# Mutating a nanobody against a Halorussus protein

The target was a twin-arginine translocation signal domain-containing protein from Halorussus, and its sequence may represent just one domain.

Target sequence: MSQKDSDVSRRTVLKKGAGAAAVAAGGLAATSGSASAVDYRYLRVQGKGSYHIQLYADDVEVTEYGVELQPVKSYDTTEGTLWDLEGKVDGEINSTPNDYAQFKVYGFDEFGPRTWDDGVEVFYAGDQVSE

The binder was a nanobody (VHH).

Starting design: EVQLQASGGGFVQPGGSLRLSCAASGATLSDYAQGWFRQAPGKEREFVSAIWVGTRVFHYYADSVKGRFTISRDNSKNTVYLQMNSLRAEDTATYYCAWMKMIFSSEDYDYWGQGTQVTVSS

Co-folded model of the target and the binder:
Amino acid sequence: MSQKDSDVSRRTVLKKGAGAAAVAAGGLAATSGSASAVDYRYLRVQGKGSYHIQLYADDVEVTEYGVELQPVKSYDTTEGTLWDLEGKVDGEINSTPNDYAQFKVYGFDEFGPRTWDDGVEVFYAGDQVSE
Amino acid sequence: EVQLQASGGGFVQPGGSLRLSCAASGATLSDYAQGWFRQAPGKEREFVSAIWVGTRVFHYYADSVKGRFTISRDNSKNTVYLQMNSLRAEDTATYYCAWMKMIFSSEDYDYWGQGTQVTVSS
């Protein structure tokens, strides 16, 4: 309870993530960090429902927001940076709405805790992720 | 129903050690992160430590306890431990264990144990 209220490490990384998403859209390419960011893979969340995914990585950039995306949070820990991704997607399987979420994940290490509604599918680097 | 039993508290001199245990019944540890929180009289409950076991083990510590406390898990006993070394007066508190769906999430600790008292005094 109180741990969540106190923000163990870095709420300012939310600004970095949001700022990095804006910078990544316009400036991530070759100049601001592209050399260090060449090793990224896509995390894709699709279907219909809510999701909450924690994972360890060097950086995460939002490329598709889905229906709803909570501010991206990260925490510095003894084992690396833990990223917290929480949102909602609403795409019909047989349609082409842009209601999926997608993230570039740089320096992926491992998934942490994760859960989603039954109608949601999650893929990392093209491979389906289980809860 | 999942039940958590925290134990191992007591009275100890500054610089001493205690080992807290949190035994769970009614479910296995594998689906949750486990953590320890503490609350001193007149203060808010605060995070102490957490452990998550994915393909490897991840450990989390509040800055105030890093290097002195060690969290561990024994799946065969369905039990989480907090080894507390180099104890200080400010570590005096009631210690609670909890199971967490998300590490550092504001939403949910699914289960709370009863607290165990730790008192550090000369």

The target's site lay mostly on β-strands. It included aromatic and nonpolar residues (Tyr56, Tyr75, Leu82, Pro113), polar ones (His52, Gln54, Thr77, Thr115) and acidic ones (Asp109, Glu110 and, in a loop, Glu79).

All structures and binding effects described here were computed, not measured. Each design was made from, and compared with, the best one so far, called the reference. Mutations always refer to the binder, and numbering runs sequentially along each chain rather than by an antibody scheme.

## 1. Trp52Tyr

In CDR2, Trp52 rested against the target's Gly112 and Pro113. With tyrosine there, predicted binding was essentially unchanged. In a shifted pose, the new ring kept both contacts and added a hydrogen bond to the Gly112 backbone, suggesting that either aromatic could cover this patch. The reference kept tryptophan.

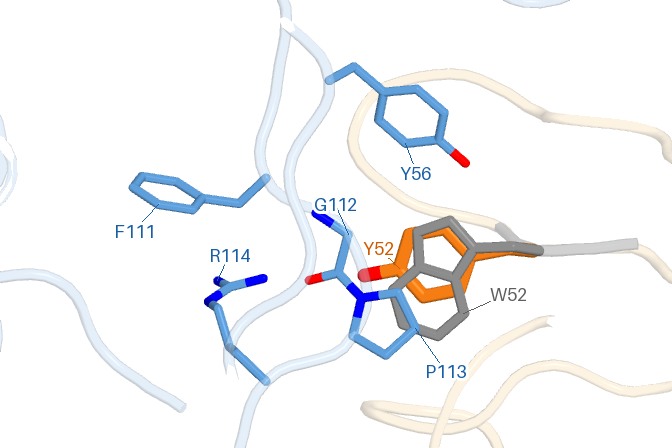
Trp52Tyr near the target's Gly112 and Pro113, with the old side chain gray, the new one orange and target residues blue. Each close-up shows one of several predicted models, with close polar atoms joined by dashes; the discussion ignores those that don't recur across predictions.

## 2. Met102Ser

Met102, in CDR3, lay against the target's His52, Gln54, Pro113 and Arg114. Replacing it with serine left predicted binding about the same. Serine only grazed the site, but the binder moved and its Lys101 reached target Thr115, perhaps offsetting the lost packing. Methionine stayed.

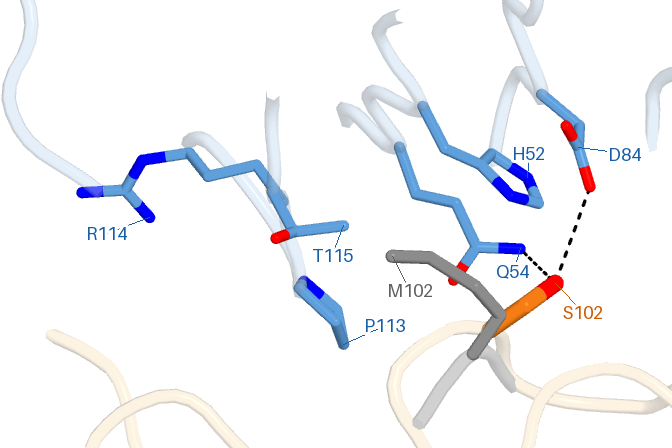
Met102Ser beside the target's His52, Gln54, Pro113 and Arg114.

## 3. Trp52Arg, Thr55Gly and Ile103Val

Besides Trp52, this design changed Thr55 in CDR2, which hydrogen-bonded to target Glu110, and Ile103 in CDR3, which contacted target Leu82 and Pro113 and bonded through its backbone to Gln54. Together, the mutations were predicted to destabilize the complex severely. No reliable pose emerged, and the loss could not be assigned to any one change.

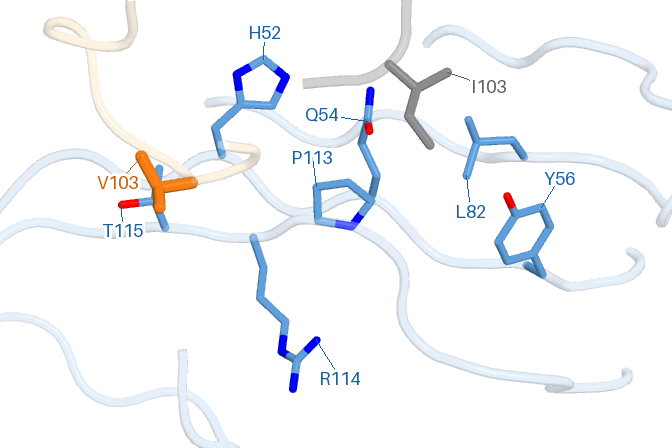
Ile103Val, with the variant laid onto the earlier design's pose, near the target's Gln54, Leu82 and Pro113.

## 4. Phe58Tyr

The CDR2 ring of Phe58 sat against the target's Tyr56, Glu79 and Glu110. Adding a hydroxyl greatly improved predicted binding. Tyrosine preserved that packing and hydrogen-bonded to Glu110, while a shift in pose brought the binder's Tyr60 onto target Leu82. A hydrogen-bond donor probably suited these acidic surroundings. This design became the reference.

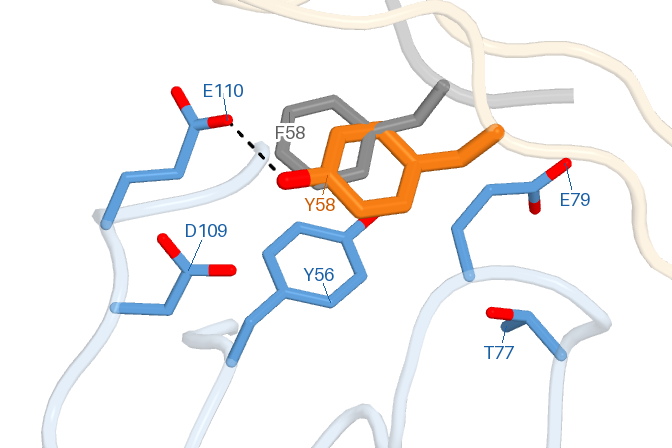
Phe58Tyr among the target's Tyr56, Glu79, Asp109 and Glu110.

## 5. Met102Trp

In the new reference, Met102 touched target Thr115 as well as its earlier partners. Tryptophan was predicted to destabilize the complex. It met the same residues, so the contacts alone did not explain the loss, although a large, rigid ring may have fitted less comfortably.

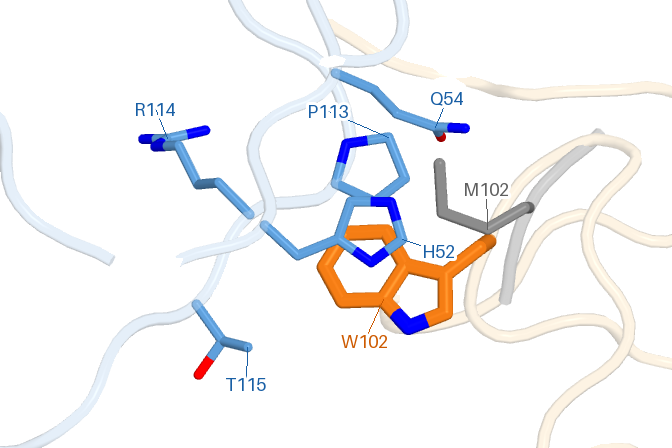
Met102Trp, with the old binder laid onto the new pose, near the target's His52, Gln54, Pro113 and Thr115.

## 6. Ile103Asn

Ile103 lay against the nonpolar side chains of target Leu82 and Pro113. Predicted binding was sharply reduced with asparagine, and the binder could not be placed with confidence. A polar amide was probably a poor substitute for hydrocarbon on this hydrophobic patch.

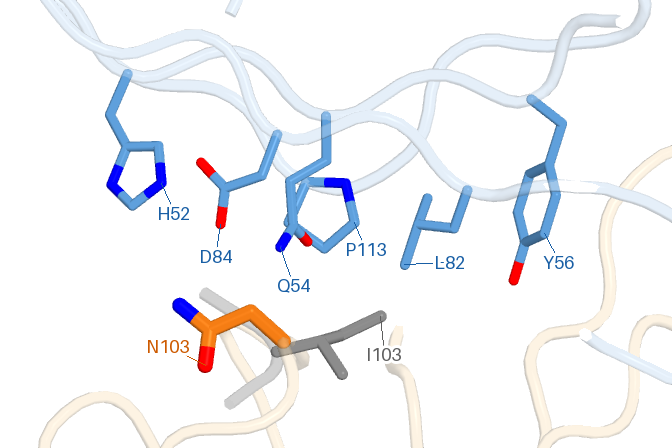
Ile103Asn near the target's Gln54, Leu82 and Pro113.

## 7. Met102His

Met102 spanned the target surface from His52 to Thr115 without forming hydrogen bonds. Histidine was predicted to stabilize the complex. In an adjusted pose it kept most of the packing and hydrogen-bonded to target Thr115 and to both the backbone and side chain of His52. Its compact, polar ring seemed to fill the space while satisfying its polar neighbors. The mutation joined Phe58Tyr in the reference.

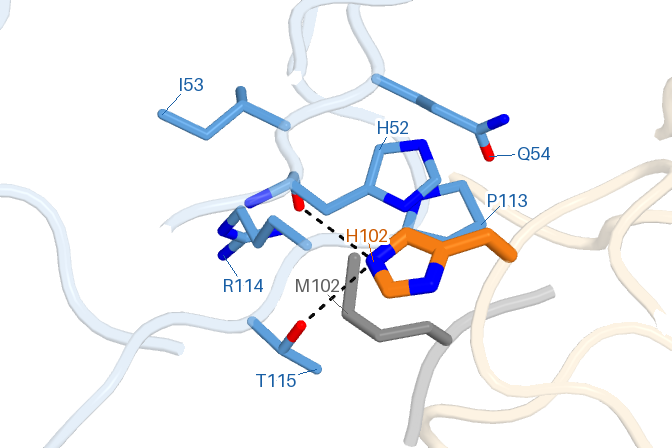
Met102His beside the target's His52, Gln54, Pro113 and Thr115.

## 8. Tyr58Met

Tyr58 combined packing with a hydrogen bond to target Glu110. Methionine greatly reduced predicted binding. It touched the same residues but lost that bond, and as the pose changed, the binder's Arg56 and His59 lost hydrogen bonds to target Glu79. New contacts elsewhere, including an Arg56 salt bridge to Glu110, apparently could not make up for this.

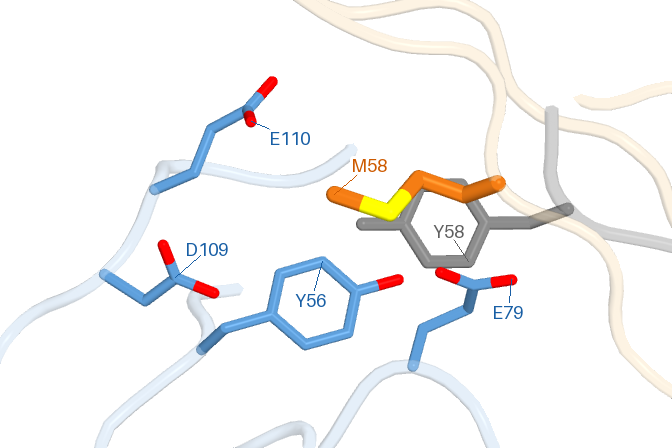
Tyr58Met among the target's Tyr56, Glu79 and Glu110.

## 9. Ser105Leu

Ser105, in CDR3, only brushed target His52. With leucine, predicted binding was reduced. The larger side chain made fuller contact with His52, but the pose moved, so the added bulk may have disturbed the fit nearby.

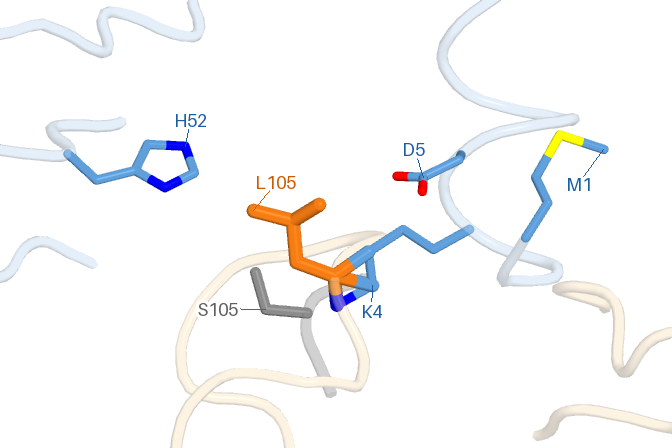
Ser105Leu near the target's His52, Lys4 and Asp5.

## 10. Arg56Met

The binder's Arg56, in CDR2, formed a salt bridge with target Asp109 and a hydrogen bond to the Glu79 backbone. Methionine was predicted to destabilize the complex. It made neither interaction and only skimmed target Glu79 and Glu110, so losing these polar links without a replacement was the likely cost.

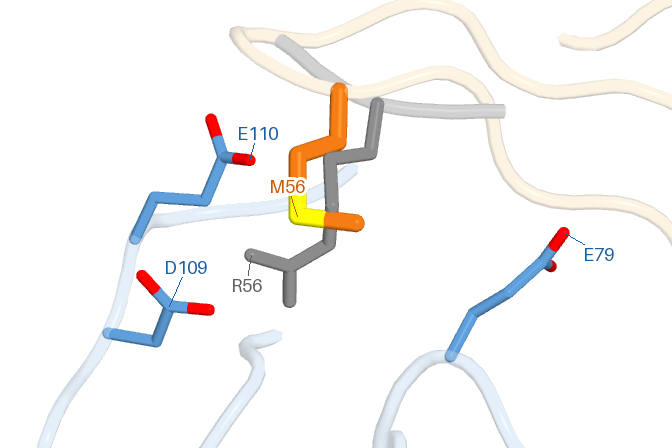
Arg56Met near the target's Glu79, Asp109 and Glu110.

## 11. Lys101Asn, Tyr109Asp and Asp110Asn

These mutations all fell in CDR3, where Lys101 leaned on target Thr115, Tyr109 grazed it, and Asp110 had no stable target contact. The combination improved predicted binding and became the reference. The new residues hardly engaged the target, though the binder's Arg56 gained a backbone hydrogen bond to target Glu110. The benefit may have been indirect, and no single mutation could be credited.

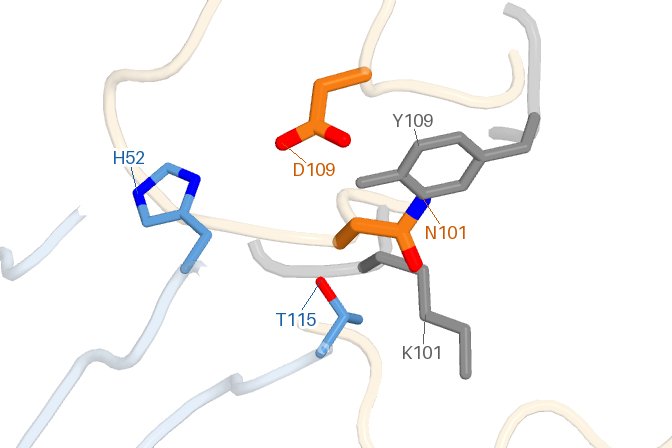
Lys101Asn and Tyr109Asp near the target's His52 and Thr115.

## 12. Arg56Tyr

Arg56 now had both its salt bridge to target Asp109 and its backbone bond to Glu110. Tyrosine left predicted binding about unchanged. The backbone bond survived, and in a shifted pose the binder's His59 settled against target Glu79. The salt bridge therefore seemed dispensable in this setting, although the reference retained arginine.

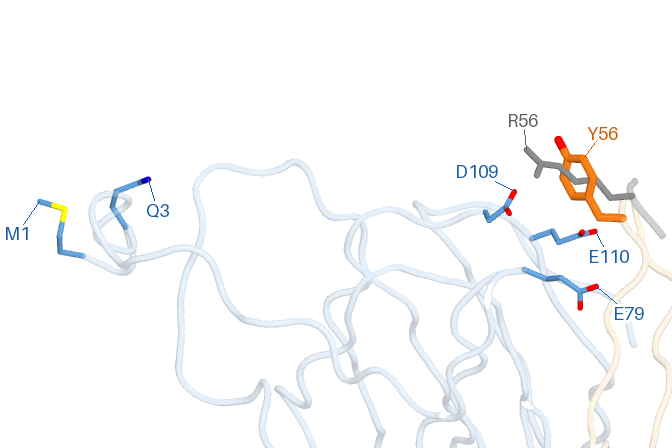
Arg56Tyr near the target's Glu79, Asp109 and Glu110.

## 13. His102Phe

His102 was hydrogen-bonded to the target's His52 and Thr115. Predicted binding was reduced by phenylalanine. The pose moved, and the ring covered much the same surface but made none of those bonds. This suggested that histidine's nitrogens mattered more than aromatic character.

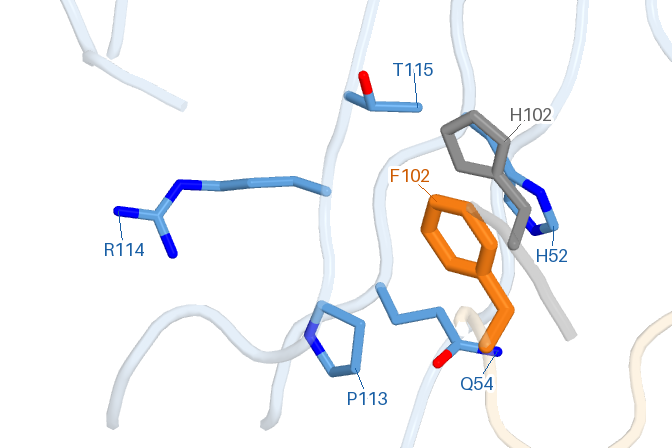
His102Phe beside the target's His52, Gln54, Pro113 and Thr115.

## 14. Ser30Lys, Val57Pro and Tyr58Phe

Ser30, in CDR1, made no lasting target contact, and Val57, in CDR2, lightly touched target Glu79. Tyr58 by now hydrogen-bonded to both Asp109 and Glu110 of the target. The combined mutations were predicted to destabilize the complex. Phenylalanine lost those bonds, and the binder's Arg56 lost its backbone bond to Glu110. The missing hydroxyl was a plausible cause, given design 4, but the other mutations may have contributed.

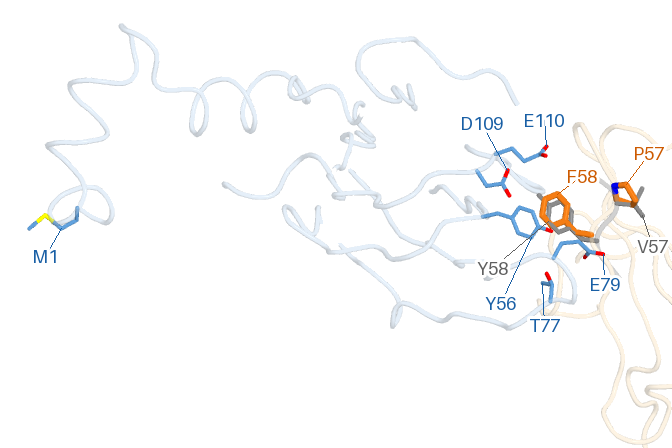
Tyr58Phe and Val57Pro near the target's Tyr56, Glu79, Asp109 and Glu110.

## 15. His102Gly

Alongside its hydrogen bonds, His102 pressed against target Gln54 and Pro113. Glycine was predicted to destabilize the complex strongly. Only glancing contacts remained, and the binder's Tyr60 left target Leu82 as the pose shifted. Since serine had earlier matched methionine, lost bulk was probably only part of the reason; lost hydrogen bonds and a more flexible loop may also have mattered.

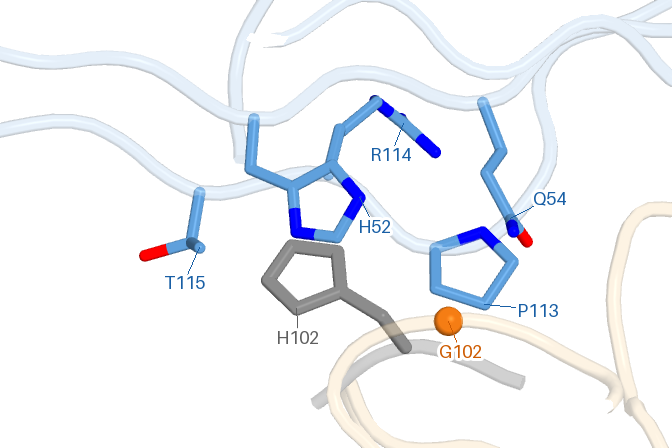
His102Gly near the target's His52, Gln54, Pro113 and Thr115.

## 16. Ser105Gly

Ser105 still made only slight contact with target His52. Predicted binding was effectively unchanged with glycine. The position no longer held any stable target contact, which suggested that serine had contributed little. The reference was retained.

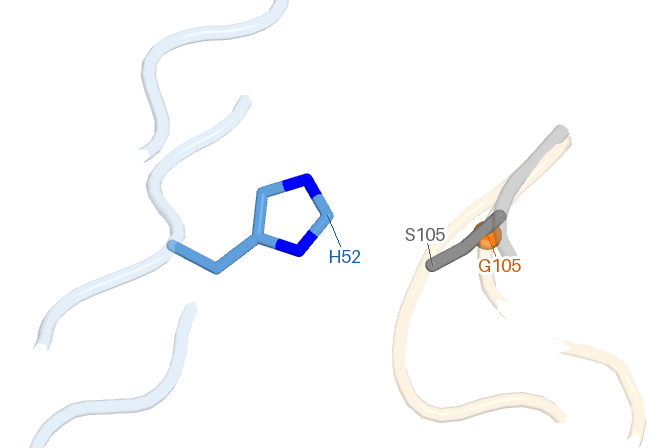
Ser105Gly near the target's His52.

## 17. Tyr58Arg

Tyr58 lay against the target's Tyr56 and Glu79 while bonding to Asp109 and Glu110. With arginine, predicted binding stayed about level. It kept the packing, formed salt bridges with Asp109 and Glu110, and hydrogen-bonded to the Glu79 backbone. The pose shifted, however, and the binder's Arg56 and His59 lost hydrogen bonds, so gains and losses may have cancelled. Tyrosine remained.

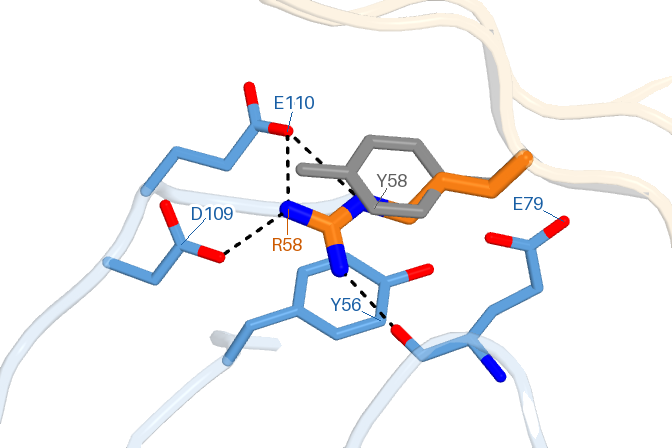
Tyr58Arg, with the old binder laid onto the new pose, among the target's Tyr56, Glu79, Asp109 and Glu110.

## The final design and what the predictions favor

Design 11 was the best overall, carrying Phe58Tyr, Lys101Asn, Met102His, Tyr109Asp and Asp110Asn. Its interface was modelled with confidence, and its predicted binding was greatly improved over the start.

Final design: EVQLQASGGGFVQPGGSLRLSCAASGATLSDYAQGWFRQAPGKEREFVSAIWVGTRVYHYYADSVKGRFTISRDNSKNTVYLQMNSLRAEDTATYYCAWMNHIFSSEDDNYWGQGTQVTVSS

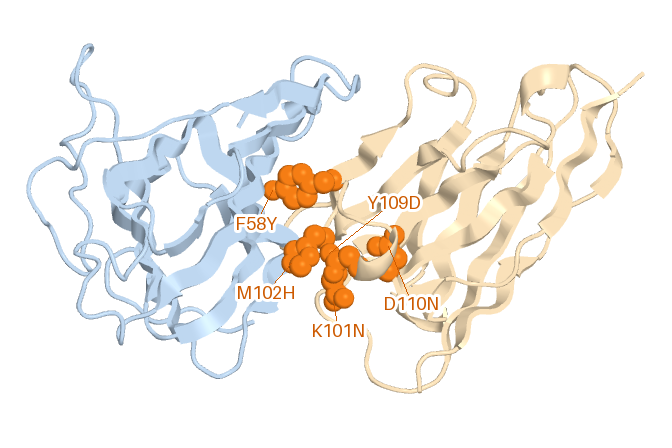
The whole final complex, with the target pale blue, the binder pale orange and side chains that differ from the start as orange spheres.

The predictions favored a side chain at binder position 58 that could both pack and donate hydrogen bonds to the target's Asp109 and Glu110: tyrosine or arginine, rather than phenylalanine or methionine. At position 102 they favored histidine, a compact polar ring that reached target His52 and Thr115, over methionine, larger aromatics or glycine.

Position 103 appeared to need a hydrophobic side chain such as isoleucine against target Leu82 and Pro113. Either tryptophan or tyrosine served at position 52, and arginine or tyrosine at position 56. The binder's Thr55, His59, Tyr60 and Phe104 also contacted the target but were never mutated alone.

The predictions argued against asparagine at 103, methionine at 56 and added bulk at 105. Above all, they disfavored giving up hydrogen bonds at 58 and 102 for packing alone.